The target is the DUF1659 domain-containing protein from Peptoniphilus.

Target sequence: MAYTEKAFGAKLKIDFNGGKSANGKDLVKSKTFKNLNTEAAIENIADVADKLAGLVKFEKTAVKKIVEIEIVEG

Starting nanobody (VHH), numbered sequentially along the chain: QVQLQESGGGLEQPGGSLRLSCATSGVTSNNYDTGWYRQAPGKQRELVATFFYVGIILYADFVEGRFTISRDNAKNTVYLQMNGLRPEDTAVYYCHANIKPAGSRYETDYWGQGTQVTVSS

Here is the predicted structure of the unmutated complex.
Amino acid sequence: MAYTEKAFGAKLKIDFNGGKSANGKDLVKSKTFKNLNTEAAIENIADVADKLAGLVKFEKTAVKKIVEIEIVEG
Amino acid sequence: QVQLQESGGGLEQPGGSLRLSCATSGVTSNNYDTGWYRQAPGKQRELVATFFYVGIILYADFVEGRFTISRDNAKNTVYLQMNGLRPEDTAVYYCHANIKPAGSRYETDYWGQGTQVTVSS
Repeated sequence: MAYTEKAFGAKLKIDFNGGKSANGKDLVKSKTFKNLNTEAAIENIADVADKLAGLVKFEKTAVKKIVEIEIVEG
Repeated sequence: QVQLQESGGGLEQPGGSLRLSCATSGVTSNNYDTGWYRQAPGKQRELVATFFYVGIILYADFVEGRFTISRDNAKNTVYLQMNGLRPEDTAVYYCHANIKPAGSRYETDYWGQGTQVTVSS
């Protein structure tokens, strides 16, 4: 029996500069957007992240794709 | 050439419903963002809803769950189902598309002519 992976859904997570803690550590603020198409090209995800980041005044520091994967027999 | 054609506006009672449609022609793919803006007299045009190509949907806060955007890629048509209409929803509603032409590093905004929605007070 072989096992395969099946992507079920994806989310877009954008990290923003949250300033510094009292100890000088960089703080991160994040926003997560659901319903990301699992097959979307990285360039298009990045373009949307730029558009979404433009709605807030914090500096974008990372763009992340979170994918849920089921391991199935077949 | 890209063209956007809205329909479905009209006069409604408070609490009523309307469904707006926007057909997009002149495109070779469905790899573009599309949605709805509105403008009341004397006010700035404001976002109502955007359907990003990658699947993400964004609604303005004032929508409060009353409107639903949807998209039919086979018809290159975007819809706005408007329920629970209020007098403050009275505005011209514009279809919008943001398309990055092949070989260009720039996205271009395209707008429909607008369709009037009027909700009686």

All structures and effects described here come from computational prediction, and none has been measured experimentally.

## Variant 1: positions 53 and 55

Changing the binder's Y to W at position 53 and G to A at position 55 is predicted to destabilize the complex. In the starting design, both sit in CDR2, where Y53 rests against target N44 and G55 grazes target N35. The variant has no reliably modelled binding mode. Both substitutions add bulk, and either could be responsible.

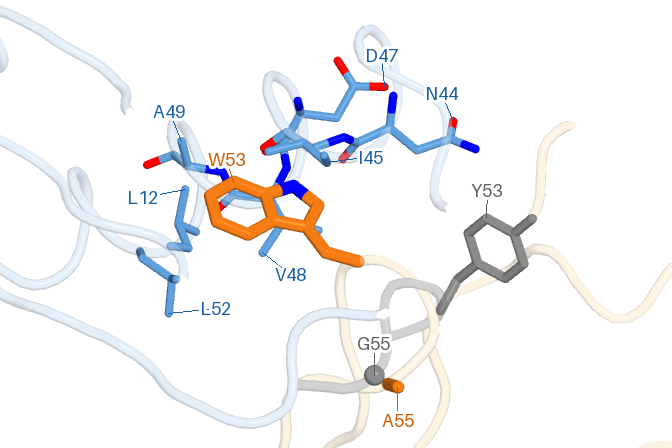
Y to W at position 53 and G to A at position 55, overlaid on the earlier pose near target N44, D47 and V48, with old side chains gray, new ones orange and target residues blue. Dashes in these pictures mark polar contacts in a single prediction; a bond that most other predictions lack is treated as absent in the text.

## Variant 2: position 52

With F to I at position 52, predicted binding is weaker. The binder's F52, in CDR2, lies against V48, K51 and L52 of a target helix, and with isoleucine the pose becomes uncertain. Isoleucine is still hydrophobic, so the size or flat shape of the ring probably matters.

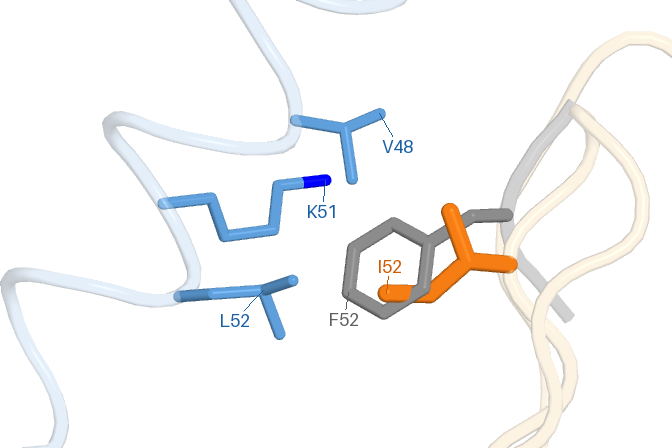
F to I at position 52, with target V48, K51 and L52.

## Variant 3: position 107

E to Q at position 107 is predicted to be neutral. The binder's E107, in CDR3, forms a salt bridge with target K51 but also sits near the like charge of target D47. Glutamine only brushes K51. Removing the charge gives up an attraction and a repulsion together, which may roughly cancel.

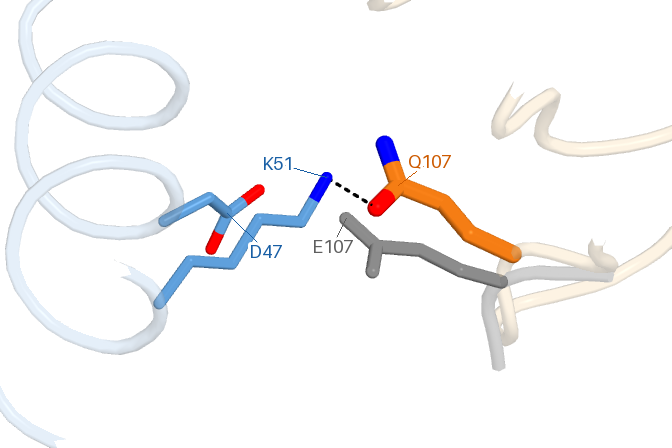
E to Q at position 107, with target D47 and K51.

## Variant 4: position 100

Computed binding goes down with K to Y at position 100. The binder's K100, in CDR3, makes a salt bridge with target D47. Tyrosine cannot supply that charge and brings a bulky ring, and the model no longer places the binder with confidence. This result alone cannot separate charge from size.

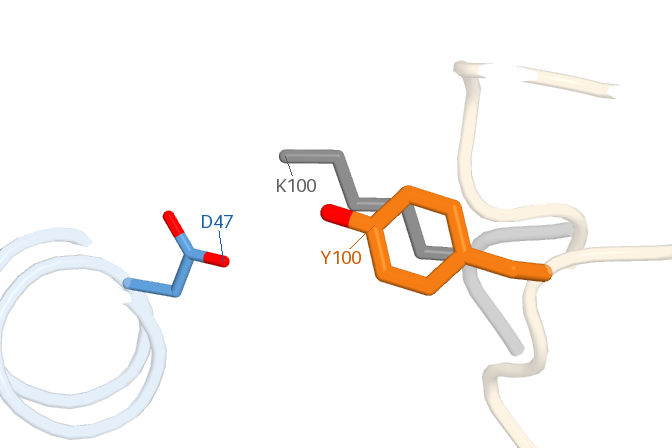
K to Y at position 100, overlaid on the earlier pose beside target D47.

## Variant 5: positions 98 and 107

Combining N to T at position 98 with E to S at position 107 leaves predicted binding about the same. The binder's N98 hydrogen-bonds to target K51 and E107 pairs with its charge, whereas neither shorter replacement keeps a consistent target contact. These CDR3 links to K51 appear dispensable, perhaps because the binder's D33, in CDR1, also offers it a salt bridge.

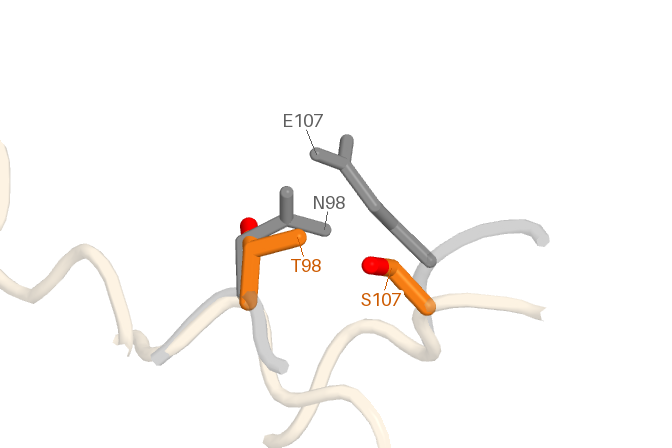
N to T at position 98 and E to S at position 107, with the old binder overlaid on the new pose and no target residue close enough to draw.

## Variant 6: position 56

I to E at position 56 is predicted to be deleterious. The binder's I56, in CDR2, nestles against target L12, F33 and L36, and the glutamate variant has no dependable pose. A likely reason is that a carboxylate must shed water to enter this hydrophobic patch, whose side chains offer no compensating charge.

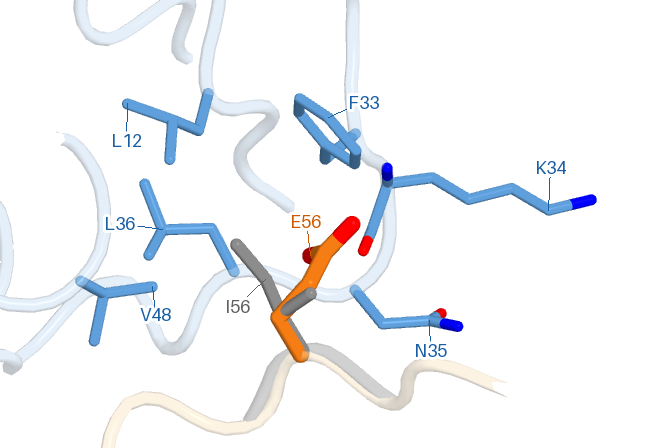
I to E at position 56, overlaid on the earlier pose near target L12, F33 and L36.

## Variant 7: positions 54 and 107

Predicted binding weakens when V to F at position 54 accompanies E to D at position 107. The binder's V54 fits among target L36, A40, N44 and V48, and its backbone hydrogen-bonds to that of target N37. The variant's placement is unreliable. Since position 107 tolerates other substitutions, crowding by the phenylalanine is the likelier cause, though the pair does not isolate it.

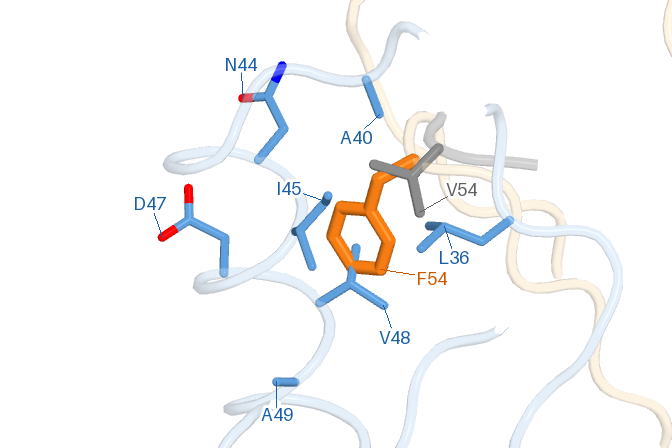
V to F at position 54, overlaid on the earlier pose among target L36, A40, N44 and V48.

## Variant 8: positions 53 and 55

Together, Y to L at position 53 and G to R at position 55 are predicted to destabilize the complex. No trustworthy pose remains to show what replaces the binder's contacts with target N44 and N35. As in variant 1, the glycine is gone, so the loop may need its small size or backbone freedom. Both variants also change position 53, however.

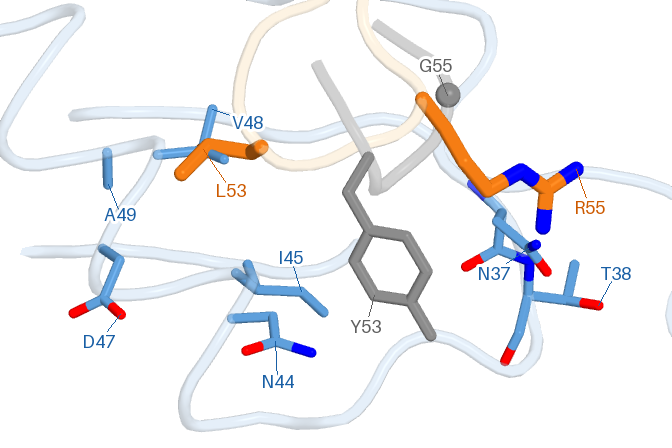
Y to L at position 53 and G to R at position 55, overlaid on the earlier pose near target N37, T38, N44 and D47.

## Variant 9: position 52

F to R at position 52 lowers computed binding. The model cannot settle on how this variant docks. Arginine would put a positive charge where the binder's ring meets hydrophobic V48 and L52 of the target, and next to target K51, which is also positive.

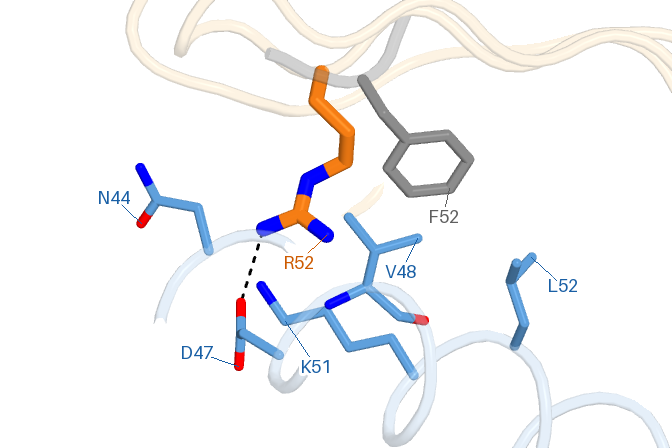
F to R at position 52, with target D47, V48, K51 and L52.

## Variant 10: position 100

Predicted binding is essentially unchanged by K to H at position 100. Histidine, usually uncharged at neutral pH, makes only glancing contact with target D47 in place of the salt bridge. That bridge therefore seems optional, and the loss in variant 4 may owe more to tyrosine itself than to the missing charge.

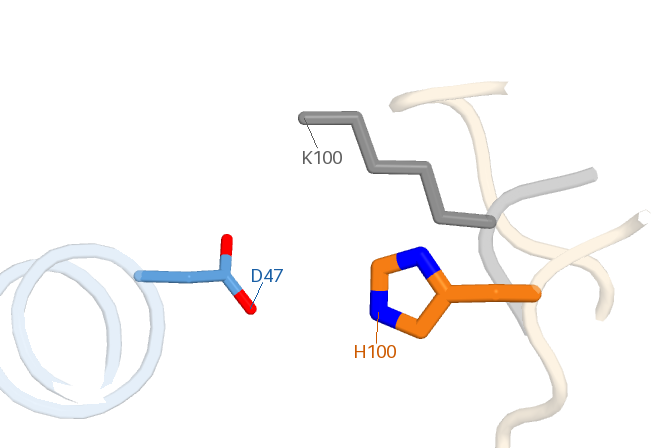
K to H at position 100, with target D47.

## Variant 11: positions 102 and 104

A to P at position 102 plus S to A at position 104 is predicted to be neutral. Neither CDR3 position holds a lasting contact with the target, before or after. The salt bridge from the binder's E107 to target K51 disappears, which again suggests that it contributes little overall.

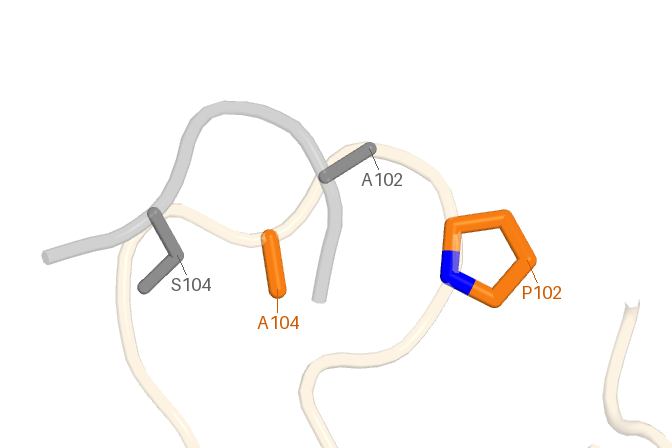
A to P at position 102 and S to A at position 104, with the old binder overlaid on the new pose and no target residue near enough to show.

## Variant 12: position 107

With E to Y at position 107, computed binding stays about level. Tyrosine removes the binder charge that attracts target K51 and repels target D47. The outcome agrees with the glutamine and serine variants, but it is less secure, because the modelled pose is doubtful and the new contacts cannot be read.

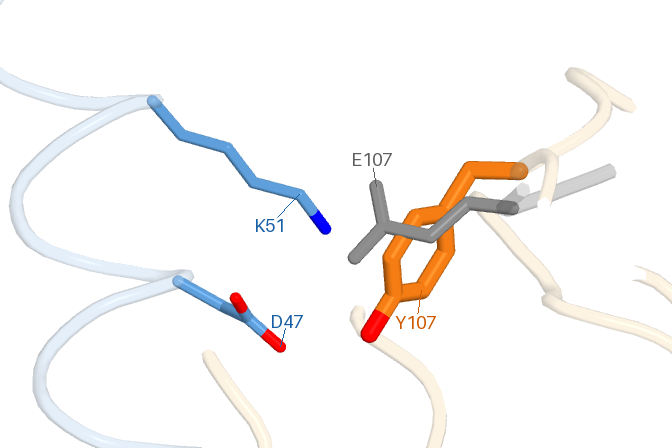
E to Y at position 107, with target D47 and K51.

## Variant 13: position 58

L to F at position 58 is predicted to stabilize the complex. The binder's L58, in CDR2, only just reaches target L52 and L55, while phenylalanine sits firmly against both and extends to target V56. The larger ring probably covers hydrophobic helix surface that leucine leaves exposed. This variant becomes the parent sequence.

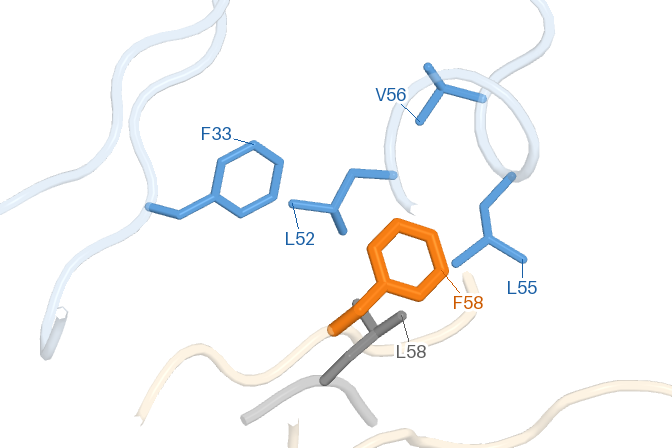
L to F at position 58, with target F33, L52, L55 and V56.

## Variant 14: position 52

Predicted binding is much weaker with F to L at position 52, compared with the new parent sequence. The ring's packing against target V48, K51 and L52 gives way to an ill-defined pose. Leucine, like isoleucine, falls short despite being hydrophobic, which strengthens the case for a broad aromatic face here.

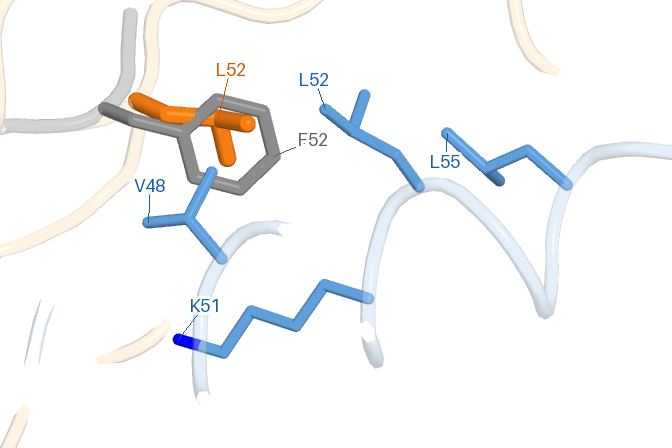
F to L at position 52, with target V48, K51, L52 and L55.

## Variant 15: positions 52 and 56

Computed binding drops sharply with F to S at position 52 and I to W at position 56. No convincing docking emerges. Serine is too small to cover target V48, K51 and L52, and tryptophan may be too large for the patch at target L12, F33 and L36. Because other replacements of the binder's F52 are harmful alone, this says little about the tryptophan.

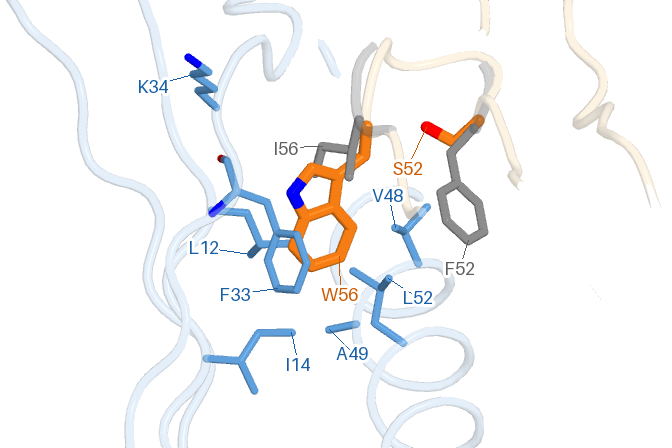
F to S at position 52 and I to W at position 56, overlaid on the earlier pose near target L12, F33, V48 and L52.

## Variant 16: positions 57 and 98

The pairing of I to F at position 57 and N to Y at position 98 is predicted to be deleterious. The binder's I57 lightly touches target F33, and phenylalanine loses that contact. Y98 leans on target K51 instead of hydrogen-bonding to it, and the binder's E107 loses its salt bridge to K51. Variant 5 gives up both polar links without a clear cost, so these contacts do not fully explain the decline.

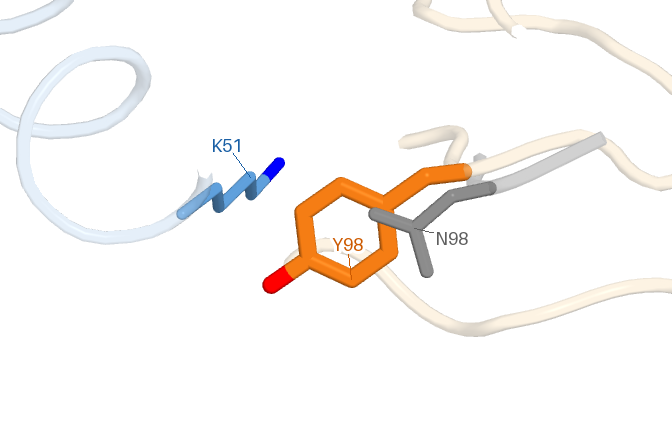
N to Y at position 98, with target K51.

## Variant 17: position 53

Computed binding goes up with Y to K at position 53. In the parent sequence, Y53 rests on target N44 and hydrogen-bonds to it. Lysine keeps the packing, extends it to target D47 and V48, and forms a salt bridge with D47. Elsewhere, the binder's N31 gains a hydrogen bond to target N44, and its F52 reaches target L55.

Lysine seems suited to this spot because its carbon chain can lie along the helix while its tip meets the acid. The gains apparently outweigh the nearby positive charge of target K51. This variant is now the parent sequence.

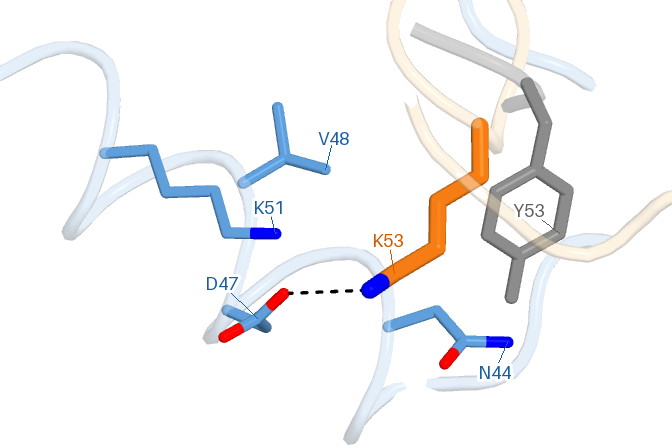
Y to K at position 53, with target N44, D47, V48 and K51.

## Variant 18: positions 54 and 56

V to I at position 54 together with I to V at position 56 is predicted to be beneficial. The binder's I54 keeps valine's contacts, including the backbone hydrogen bond to target N37, and also reaches target I45. The smaller V56 of the binder still meets target L12, F33 and L36. Between them, G55 gains a backbone hydrogen bond to target N35, while the binder's F52 loses its contact with target L55.

Adding a methylene at one position and removing one at the other may seat the loop better, though neither substitution can be credited alone. Both are carried into the parent sequence.

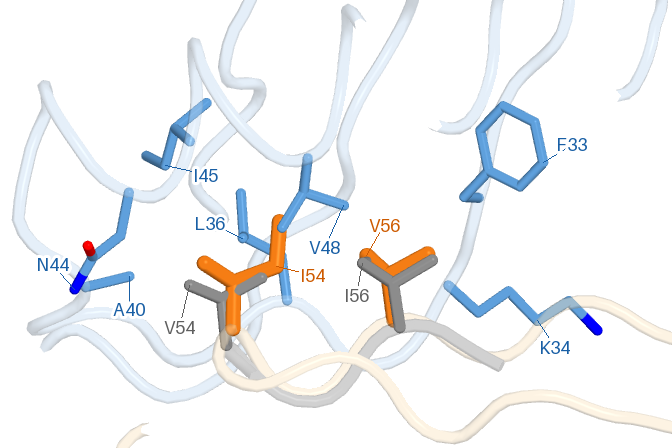
V to I at position 54 and I to V at position 56, with target F33, L36, A40, N44, I45 and V48.

## Variant 19: positions 33 and 55

D to N at position 33 combined with G to L at position 55 is predicted to destabilize the complex severely. The binder's D33 forms a salt bridge with target K51, despite lying near target D47, and G55 makes its backbone hydrogen bond to target N35. The variant's pose is unresolved. Asparagine removes the charge and leucine may crowd or distort the loop, so either or both could account for the loss.

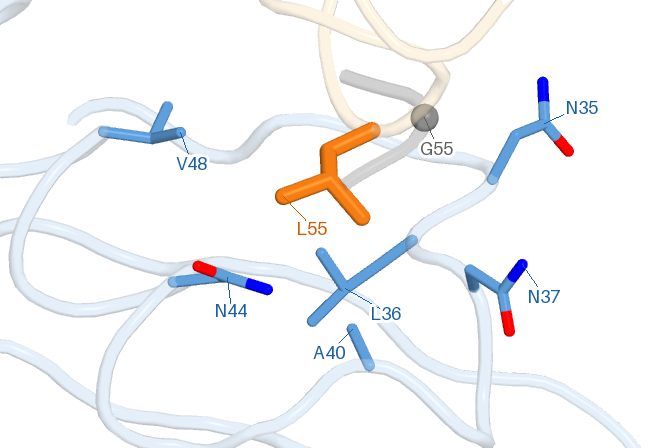
G to L at position 55, with target N35, L36, N37 and A40.

## What this target wants from a binder

The best design overall is variant 18, which carries Y to K at position 53, V to I at position 54, I to V at position 56 and L to F at position 58. Its predicted binding is far stronger than that of the starting nanobody, and its interface is modelled with confidence.

Final sequence: QVQLQESGGGLEQPGGSLRLSCATSGVTSNNYDTGWYRQAPGKQRELVATFFKIGVIFYADFVEGRFTISRDNAKNTVYLQMNGLRPEDTAVYYCHANIKPAGSRYETDYWGQGTQVTVSS

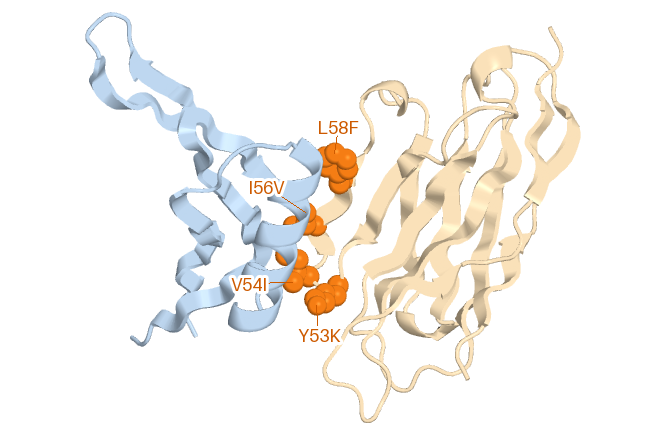
The whole final complex, with the target pale blue, the binder pale orange and the side chains that differ from the start as orange spheres.

The predictions favor a binder whose CDR2 fits closely against the target's hydrophobic surface. They favor phenylalanine at binder position 52, over target V48, K51 and L52, and at position 58, over target L52 and L55, which the binder's framework L47 also contacts. Positions 54 and 56 do best with compact branched side chains, isoleucine and valine as a pair, covering target L12, F33, L36, I45 and V48. The loop's backbone hydrogen-bonds to target N35 and N37.

Among the polar contacts, the predictions favor lysine at binder position 53, paired with target D47. The binder's D33, facing target K51, is prudent to keep, although its role is never isolated. CDR3 is more permissive, but none of the substitutions tried there improves predicted binding.

The predictions argue against replacing the binder's F52, placing an acid at position 56 or using tyrosine at position 100. With less certainty, since these substitutions appear only in pairs, they also disfavor large rings at positions 54 and 56 and any replacement of the glycine at position 55.